# Mutational analysis of an antibody Fv against a tail fiber protein

The target was a tail fiber protein from Pseudomonadota.

Target sequence: MQSIETHETNPSVDDNSVTLDTPISRGKTTINTLNLRKPQSGELRGVQLIELLNMDVATLIKILPRITSPSITAPEAAGMDPADLLACGSKISAFLLQKSVKTDVCLVA

Starting Fv, numbered sequentially along its heavy (H:) and light (L:) chains: VH: QVQLVQSGAEVKKPGSSVKVSCKASGGNFRTSVINWVRQAPGQGLEWMGGILPIIDKINYAQKFQGRVTITADKSTSTAYMELSSLRSEDTAVYYCARTQLTFDDKIEIEGVWGQGTTVTVSS VL: QSVLTQPPSASGTPGQRVTISCSGSSSIIVLFNVNWYQQLPGTAPKLLIYDNNQRPSGVPDRFSGSKSGTSASLAISGLQSEDEADYYCAAQSVALALLVFGGGIKLTVL

Co-folded model of the target and the binder:
């Protein structure tokens, strides 16, 4: 008699997550997904909005440690695949736009 | 040599769909944004949506949400725009336009446009 | 109704300097990069200015872009008859995969 494990459907991943093309290694474990959250104003200290909207690499490396779960370090962010950095930058840009700006560019009703 | 070559002109009936292709050569397709822009006769340029293939990021203009589908095939470096439920008002020239991302230090091409695809919707 | 507002037409004479305007909210003009496109009759648009004030290779230096406050401007010095075209401003965010156009302005060279 062969037993088959029941497949359980995972909950939907939040729109605020990035699945990494190149996982981040931490010795025994691997980070495959980063959850990004909307930064609070204090977490934007030393970060210019225009640099984030243009996906400036140095600026991304600075902010990602502050807003990722699991929290990554600056050296880890600096070692990320450019595609994974780009994905993070796109998510962050969407967080920082007020609804009125998104409406003005006709992204929402 | 960076080029965008679009599929040929189409004549369509109201209620049908059209799918326009945009094949990119040169540069890095995965890290390019491909925008779809249309122009009806005597009218201005109208953005329909854009795609960033490396992360499958897609945005649509609210006006076209629900009727337009934009996709990309990274293996053939080709973007597609499909517009459904066609009406006579959809008669236009449809363009694809490409912008290379700043992470690629070899950005030598900005604002490359395809030649345009004329879509005529008539009964 | 365009997100970016341009006057419908402008005119100048050969040799003059003309300035073409593009207005938007301060959020749009400040936060996004402004591009300028030239469209000759019957042709695809051509990029003249990207990132507010940068010229692609092959665009003459008599074309210049700037932005301030709630507006962006395209200046054309030494106006020539072949500059008669439609001109569009656009706001671009590459991170958000968007490119939003103004209504366009027809420049007539008299």
């Amino acid at each position: 008699m062969q037993s088959i494990e029941t497949h359980e459907t995972n909950p939907s991943v939040d729109d605020n997550s990035v699945t990494l093309d190149t996982p981040i290694s931490r010795g025994k474990t691997t980070i495959n997904t980063l959850n990004l959250r909307k930064p609070q104003s204090g977490e934007l200290r030393g970060v210019q909005l225009i640099e984030l909207l243009n996906m400036d690499v140095a600026t991304l490396i600075k902010i990602l440690p502050r807003i990722t779960s699991p929290s990554i370090t600056a050296p880890e962010a600096a070692g990320m695949d450019p595609a994974d950095l780009l994905a993070c930058g796109s998510k962050i840009s969407a967080f920082l736009l007020q609804k009125s700006v998104k409406t003005d560019v006709c992204l929402v009703a | 040599q960076v080029q965008l070559v679009q599929s040929g002109a189409e004549v369509k009936k109201p209620g049908s769909s059209v799918k326009v292709s945009c094949k990119a050569s040169g540069g890095n397709f995965r890290t390019s944004v491909i925008n779809w822009v249309r122009q009806a006769p005597g009218q201005g340029l109208e953005w329909m949506g854009g795609i960033l293939p490396i992360i499958d990021k897609i945005n649509y203009a609210q006006k076209f949400q629900g009727r337009v589908t934009i996709t990309a095939d990274k293996s053939t470096s080709t973007a597609y725009m499909e517009l459904s439920s066609l009406r006579s008002e959809d008669t236009a020239v449809y363009y694809c336009a490409r912008t290379q991302l700043t992470f690629d230090d070899k950005i030598e091409i900005e604002g490359v446009w395809g030649q345009g695809t004329t879509v005529t919707v008539s009964s | 109704q365009s997100v970016l507002t341009q006057p419908p037409s402008a005119s100048g004479t050969p040799g003059q300097r003309v300035t073409i305007s593009c207005s938007g909210s301060s959020s749009i003009i400040v936060l996004f990069n402004v591009n300028w496109y030239q469209q000759l009759p019957g042709t695809a648009p051509k990029l003249l200015i990207y990132d507010n004030n940068q010229r692609p290779s092959g665009v003459p230096d008599r074309f210049s872009g700037s932005k301030s406050g709630t507006s962006a401007s395209l200046a054309i010095s030494g106006l020539q008859s072949e500059d008669e075209a439609d001109y569009y401003c656009a706001a671009q965010s590459v991170a958000l995969a968007l490119l939003v156009f103004g209504g366009g302005i027809k420049l007539t060279v008299l």

All structures and outcomes described here were computed from predicted models of the interface, and none was measured.

## 1. Candidate H:I58T

The CDR-H2 mutation H:I58T left predicted binding essentially unchanged and was not retained. Neither isoleucine nor threonine made steady contact with the target, which probably explained the tolerance.

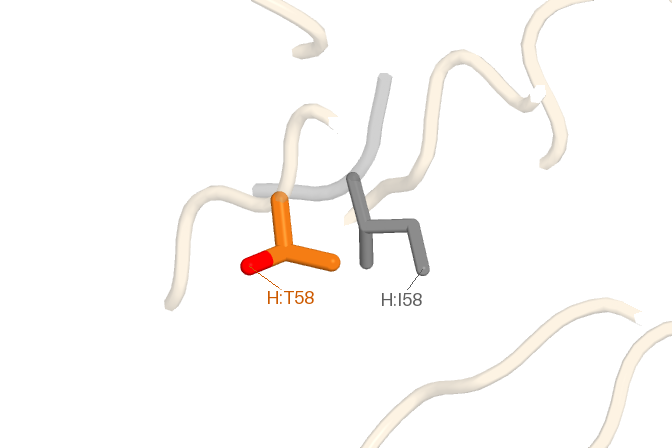
H:I58T, with the old side chain gray and the new one orange; target residues, blue in other close-ups, are too distant to appear. Each close-up shows one of several predicted models, with close polar atoms joined by dashes; the description keeps to bonds found in a majority of the models.

## 2. Candidate H:K57D

H:K57D, in CDR-H2, was predicted to strengthen binding and gave the new working design. Lysine had only grazed target S90, and aspartate had no stable partner. The pose shifted, bringing H:T31 against target A83 and moving H:W47 from target L107 to C106, so the charge reversal probably acted indirectly.

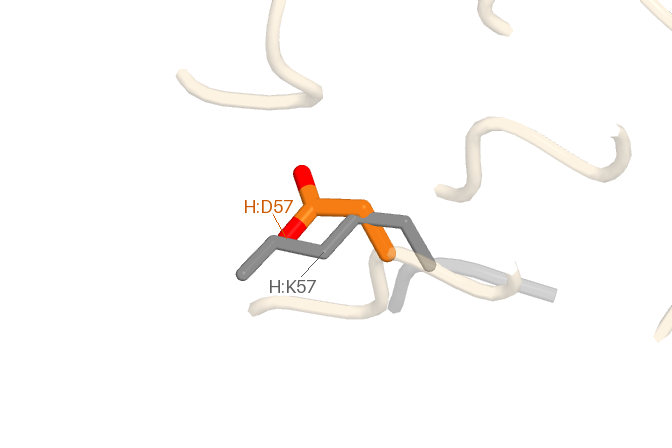
H:K57D, with the old binder superposed on the new pose and no target residue in range.

## 3. Candidate H:N59W

With H:N59W in CDR-H2, predicted binding was weaker, and asparagine was kept. Its hydrogen bond to target K102 gave way to tryptophan packing against K102, L107, V108 and A109 in a shifted pose. The added surface apparently did not repay the lost polar interaction and the rearrangement.

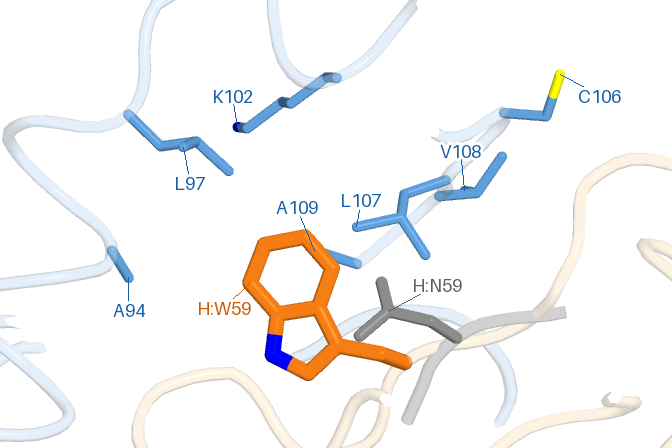
H:N59W beside target K102, L107, V108 and A109.

## 4. Candidate H:I58T, H:I107L, H:E110M

Combining H:I58T with the CDR-H3 mutations H:I107L and H:E110M gave a poorer predicted binder, which was discarded. None of these positions steadily touched the target before or after. Elsewhere, H:N59 lost its hydrogen bond to target K102, but the contacts implicated no single mutation.

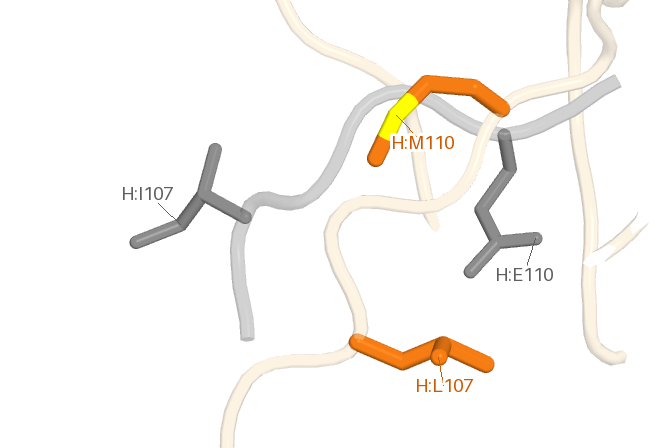
H:I107L and H:E110M, with the old binder superposed on the new pose and no target residue in range.

## 5. Candidate H:I55D, L:S27L, L:L96V

H:I55D (CDR-H2), L:S27L (CDR-L1) and L:L96V (CDR-L3) together were expected to reduce affinity greatly and were dropped. H:I55 had rested against target A87, S90 and K91, whereas aspartate only hydrogen-bonded to S90. L:L27 remained peripheral, and L:V96 kept target S93 and A94 while adding L97. Replacing hydrophobic packing with a charge was a plausible cause, though it was not isolated.

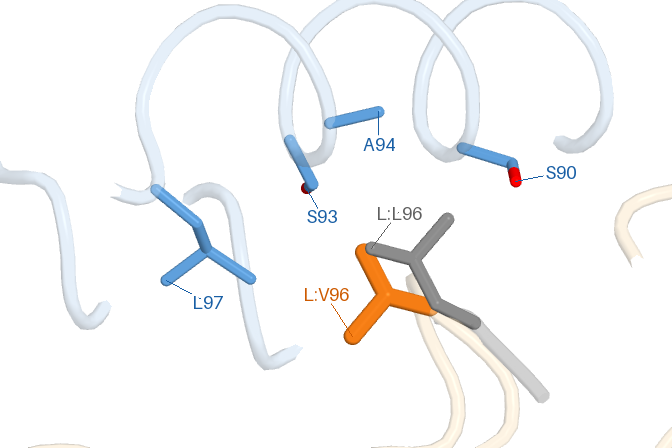
L:L96V beside target S90, S93, A94 and L97.

## 6. Candidate H:I54V

The CDR-H2 mutation H:I54V was predicted to weaken binding, leaving the working design unchanged. Isoleucine had spanned target A83 and A87, while valine reached only A87. Losing a methyl group probably loosened the fit against this helix.

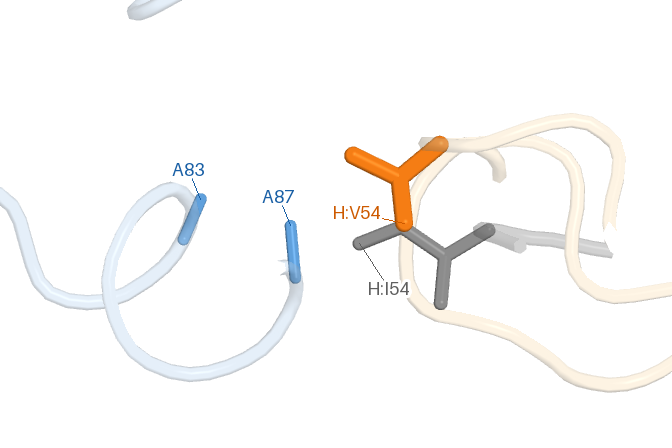
H:I54V beside target A83 and A87.

## 7. Candidate H:I54V, H:G111I, L:S93F

H:I54V combined with H:G111I (CDR-H3) and L:S93F (CDR-L3) made a far better predicted binder, which became the working design. L:S93 had lacked a steady partner, but phenylalanine lay against target L53, S93 and L97, a largely hydrophobic patch suited to an aromatic ring. H:V54 now reached target L86 as well as A83 and A87, while H:I111, like the glycine, made no lasting contact. Since H:I54V alone had been unfavorable, L:S93F was the likeliest contributor, although it was never tested separately.

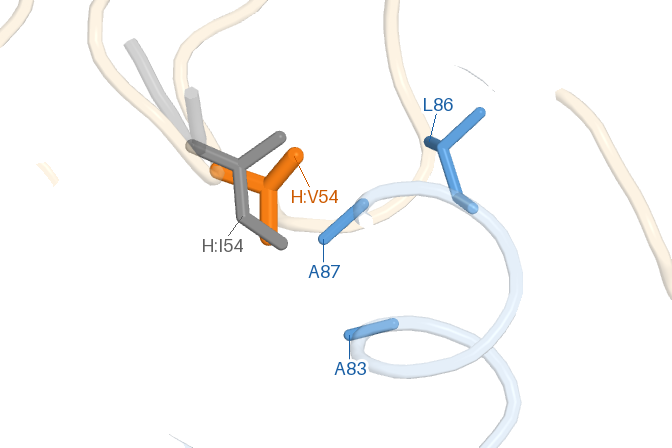
H:I54V beside target A83, L86 and A87.

## 8. Candidate H:F103V, L:N33S, L:F93I

Predicted binding was much weaker with H:F103V (CDR-H3), L:N33S (CDR-L1) and L:F93I (CDR-L3), and none was kept. H:V103 retained target P82 and L86 but lost V57 and L85. L:S33 lost the hydrogen bond to target N54, and L:I93 reached only target L97. Each smaller side chain gave up contact, so all may have contributed.

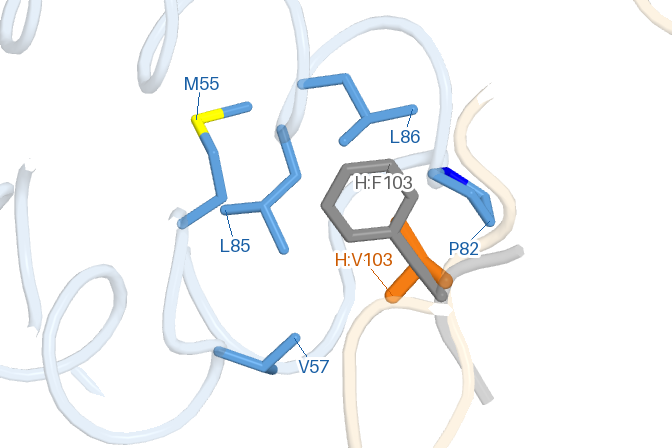
H:F103V beside target V57, P82, L85 and L86.

## 9. Candidate L:L99A

L:L99A, in CDR-L3, was expected to reduce affinity sharply and was rejected. Leucine had merely brushed target V105, as did alanine, so direct contacts explained little. Elsewhere, H:T31, H:L52 and H:V54 lost target P82, L86 and A83, respectively, suggesting that the leucine helped support the binding arrangement.

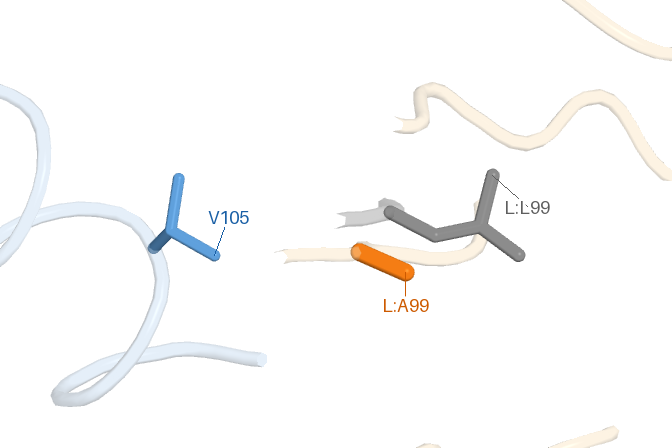
L:L99A beside target V105.

## 10. Candidate H:N59D, L:N33T, L:V100F

H:N59D (CDR-H2), L:N33T (CDR-L1) and L:V100F (CDR-L3) produced a much poorer predicted binder and were set aside. H:D59 turned the hydrogen bond with target K102 into a salt bridge. However, L:T33 lost the bond to target N54, L:F100 lost a marginal contact with target V105, and the pose shifted. These effects could not be separated here.

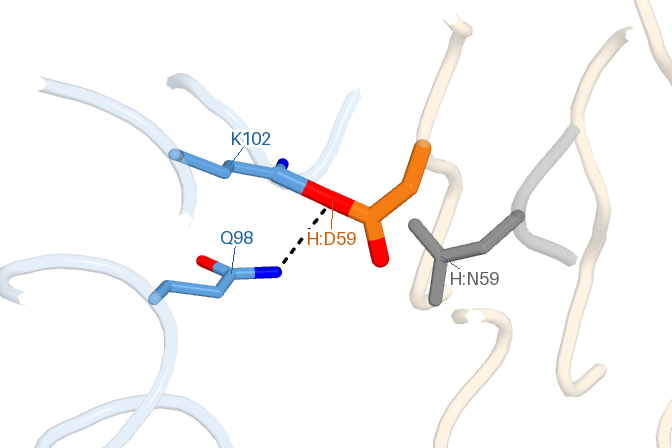
H:N59D beside target Q98 and K102.

## 11. Candidate H:I107L

On its own, H:I107L in CDR-H3 was predicted to weaken binding greatly, so isoleucine stayed. Both isomers touched target M55, leaving no obvious local explanation. Moving the side-chain branch may have disturbed neighboring loops, since heavy-chain contacts with target P82, A83 and L86 were lost.

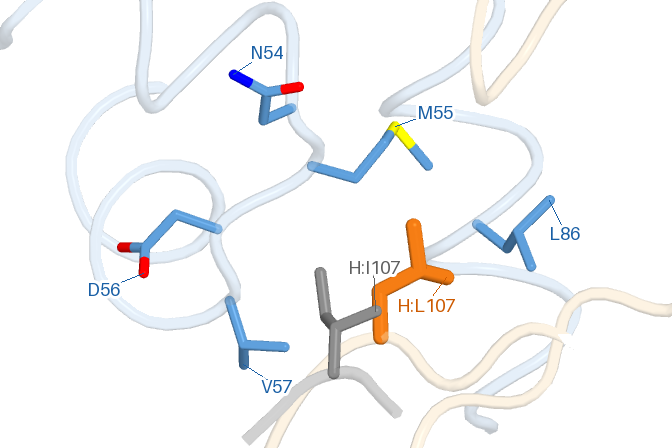
H:I107L beside target N54, M55, D56 and V57.

## 12. Candidate L:V30M

Expected affinity was about the same after L:V30M in CDR-L1, and the working design kept valine. Both side chains only skimmed target I50, consistent with a position at the edge of the interface.

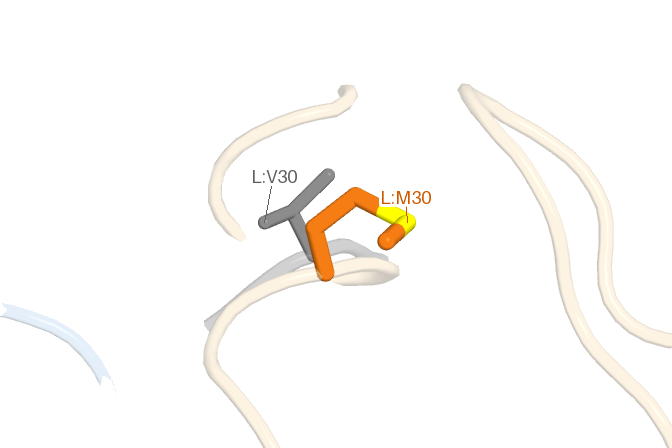
L:V30M, with no target residue near enough to be drawn.

## 13. Candidate H:N59D

Tested alone, H:N59D in CDR-H2 made predicted binding far weaker and was not adopted. A salt bridge again replaced the hydrogen bond to target K102, while heavy-chain contacts around target P82, A83 and L86 were rearranged. The charge pair may not have offset that disturbance or the cost of desolvating aspartate.

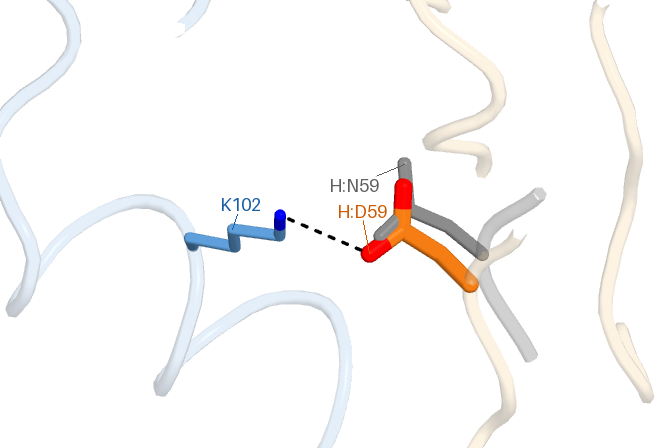
H:N59D beside target K102.

## 14. Candidate L:L98H

The CDR-L3 mutation L:L98H was expected to reduce affinity substantially and was discarded. Leucine had lain against target K102, whereas histidine met V105 in a shifted pose, and H:W47 lost target C106. An aliphatic group probably suited the lysine's hydrocarbon stem better than a ring did.

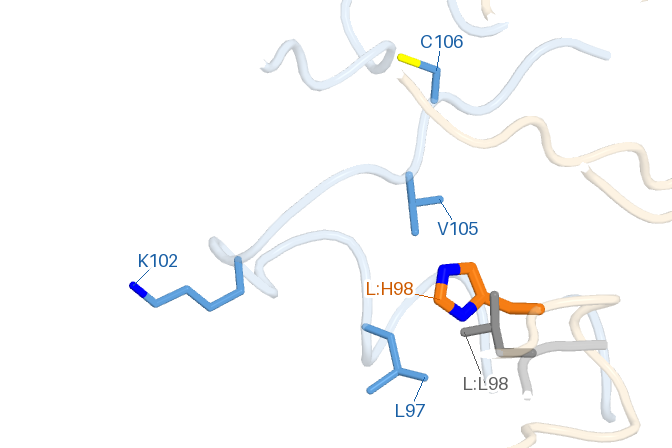
L:L98H beside target L97, K102, V105 and C106.

## 15. Candidate H:F103L, L:F32I, L:L98F

H:F103L (CDR-H3), L:F32I (CDR-L1) and L:L98F (CDR-L3) gave a far poorer predicted binder and were not carried forward. As the pose shifted, H:L103 lost target P82, and L:I32 lost target V101 and V105. L:F98, like histidine, exchanged target K102 for V105. Reduced aromatic coverage and a displaced CDR-L3 contact were both plausible causes.

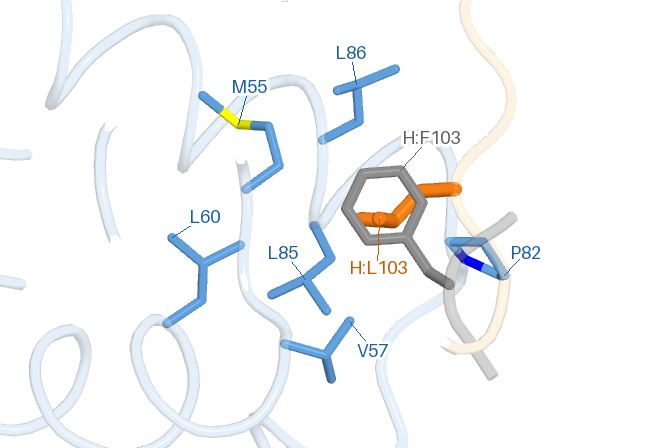
H:F103L beside target V57, P82, L85 and L86.

## 16. Candidate H:R30H, L:F32M, L:A95Y

Together, H:R30H (CDR-H1), L:F32M (CDR-L1) and L:A95Y (CDR-L3) were predicted to weaken binding greatly and were rejected. H:H30 lost the salt bridge to target D21, and L:M32 kept target V105 but not V101. L:Y95 preserved the contact with target M55 and the backbone hydrogen bond to S90, adding packing against L86 and S90. In the altered pose, those gains apparently fell short of the losses.

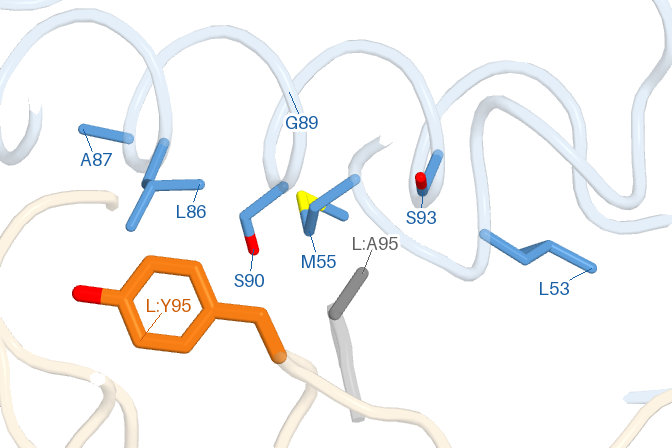
L:A95Y beside target M55, L86 and S90.

## 17. Candidate H:T31V, L:N33Y, L:L98F

With H:T31V (CDR-H1), L:N33Y (CDR-L1) and L:L98F (CDR-L3), predicted binding was much weaker, and the working design stood. H:V31 traded target P82 for L86, and L:F98 left target K102 for L97. L:Y33 leaned on target I50 and N54 without the former hydrogen bond, and H:N59 lost its bond to target K102. The missing polar interactions may have mattered, but no mutation was isolated.

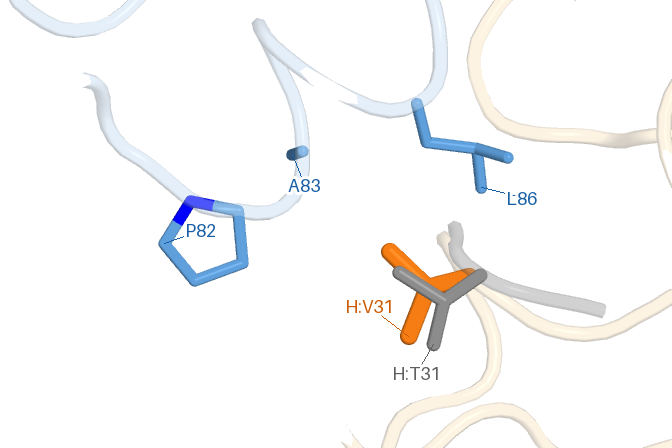
H:T31V beside target P82, A83 and L86.

## Final design and the target's preferences

The best design overall was candidate 7, a far better predicted binder than the starting Fv. It carried H:I54V, H:K57D, H:G111I and L:S93F.

Final sequence: VH: QVQLVQSGAEVKKPGSSVKVSCKASGGNFRTSVINWVRQAPGQGLEWMGGILPVIDDINYAQKFQGRVTITADKSTSTAYMELSSLRSEDTAVYYCARTQLTFDDKIEIEIVWGQGTTVTVSS VL: QSVLTQPPSASGTPGQRVTISCSGSSSIIVLFNVNWYQQLPGTAPKLLIYDNNQRPSGVPDRFSGSKSGTSASLAISGLQSEDEADYYCAAQFVALALLVFGGGIKLTVL

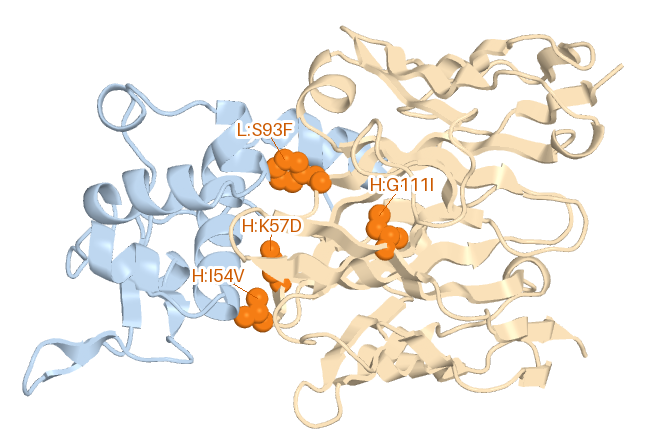
The final complex, with the target pale blue, the binder pale orange and side chains that differ from the start as orange spheres.

The predictions favored hydrophobic coverage of the target's helices. Aromatic rings were preferred at H:F103 (against target V57, P82, L85 and L86), L:F93 (target L53, S93 and L97) and L:F32 (target V101 and V105), although this evidence came from combined mutations. Aliphatic side chains at H:L52, H:V54 and H:I55 covered target A83, L86 and A87, while H:I107 met target M55 and L:L98 met target K102.

Around this packing, the models favored neutral amides at H:N59 and L:N33, hydrogen-bonded to target K102 and N54, and arginine at H:R30, paired with target D21. They also preferred H:D57 and L:L99 despite little direct contact.

The predictions argued against shrinking the aromatic residues, placing a charge at H:I55, introducing aspartate or tryptophan at H:N59, or putting a ring at L:L98. Even the conservative H:I107L was strongly disfavored, and a new salt bridge or extra packing was no assurance of stronger predicted binding when established contacts were lost.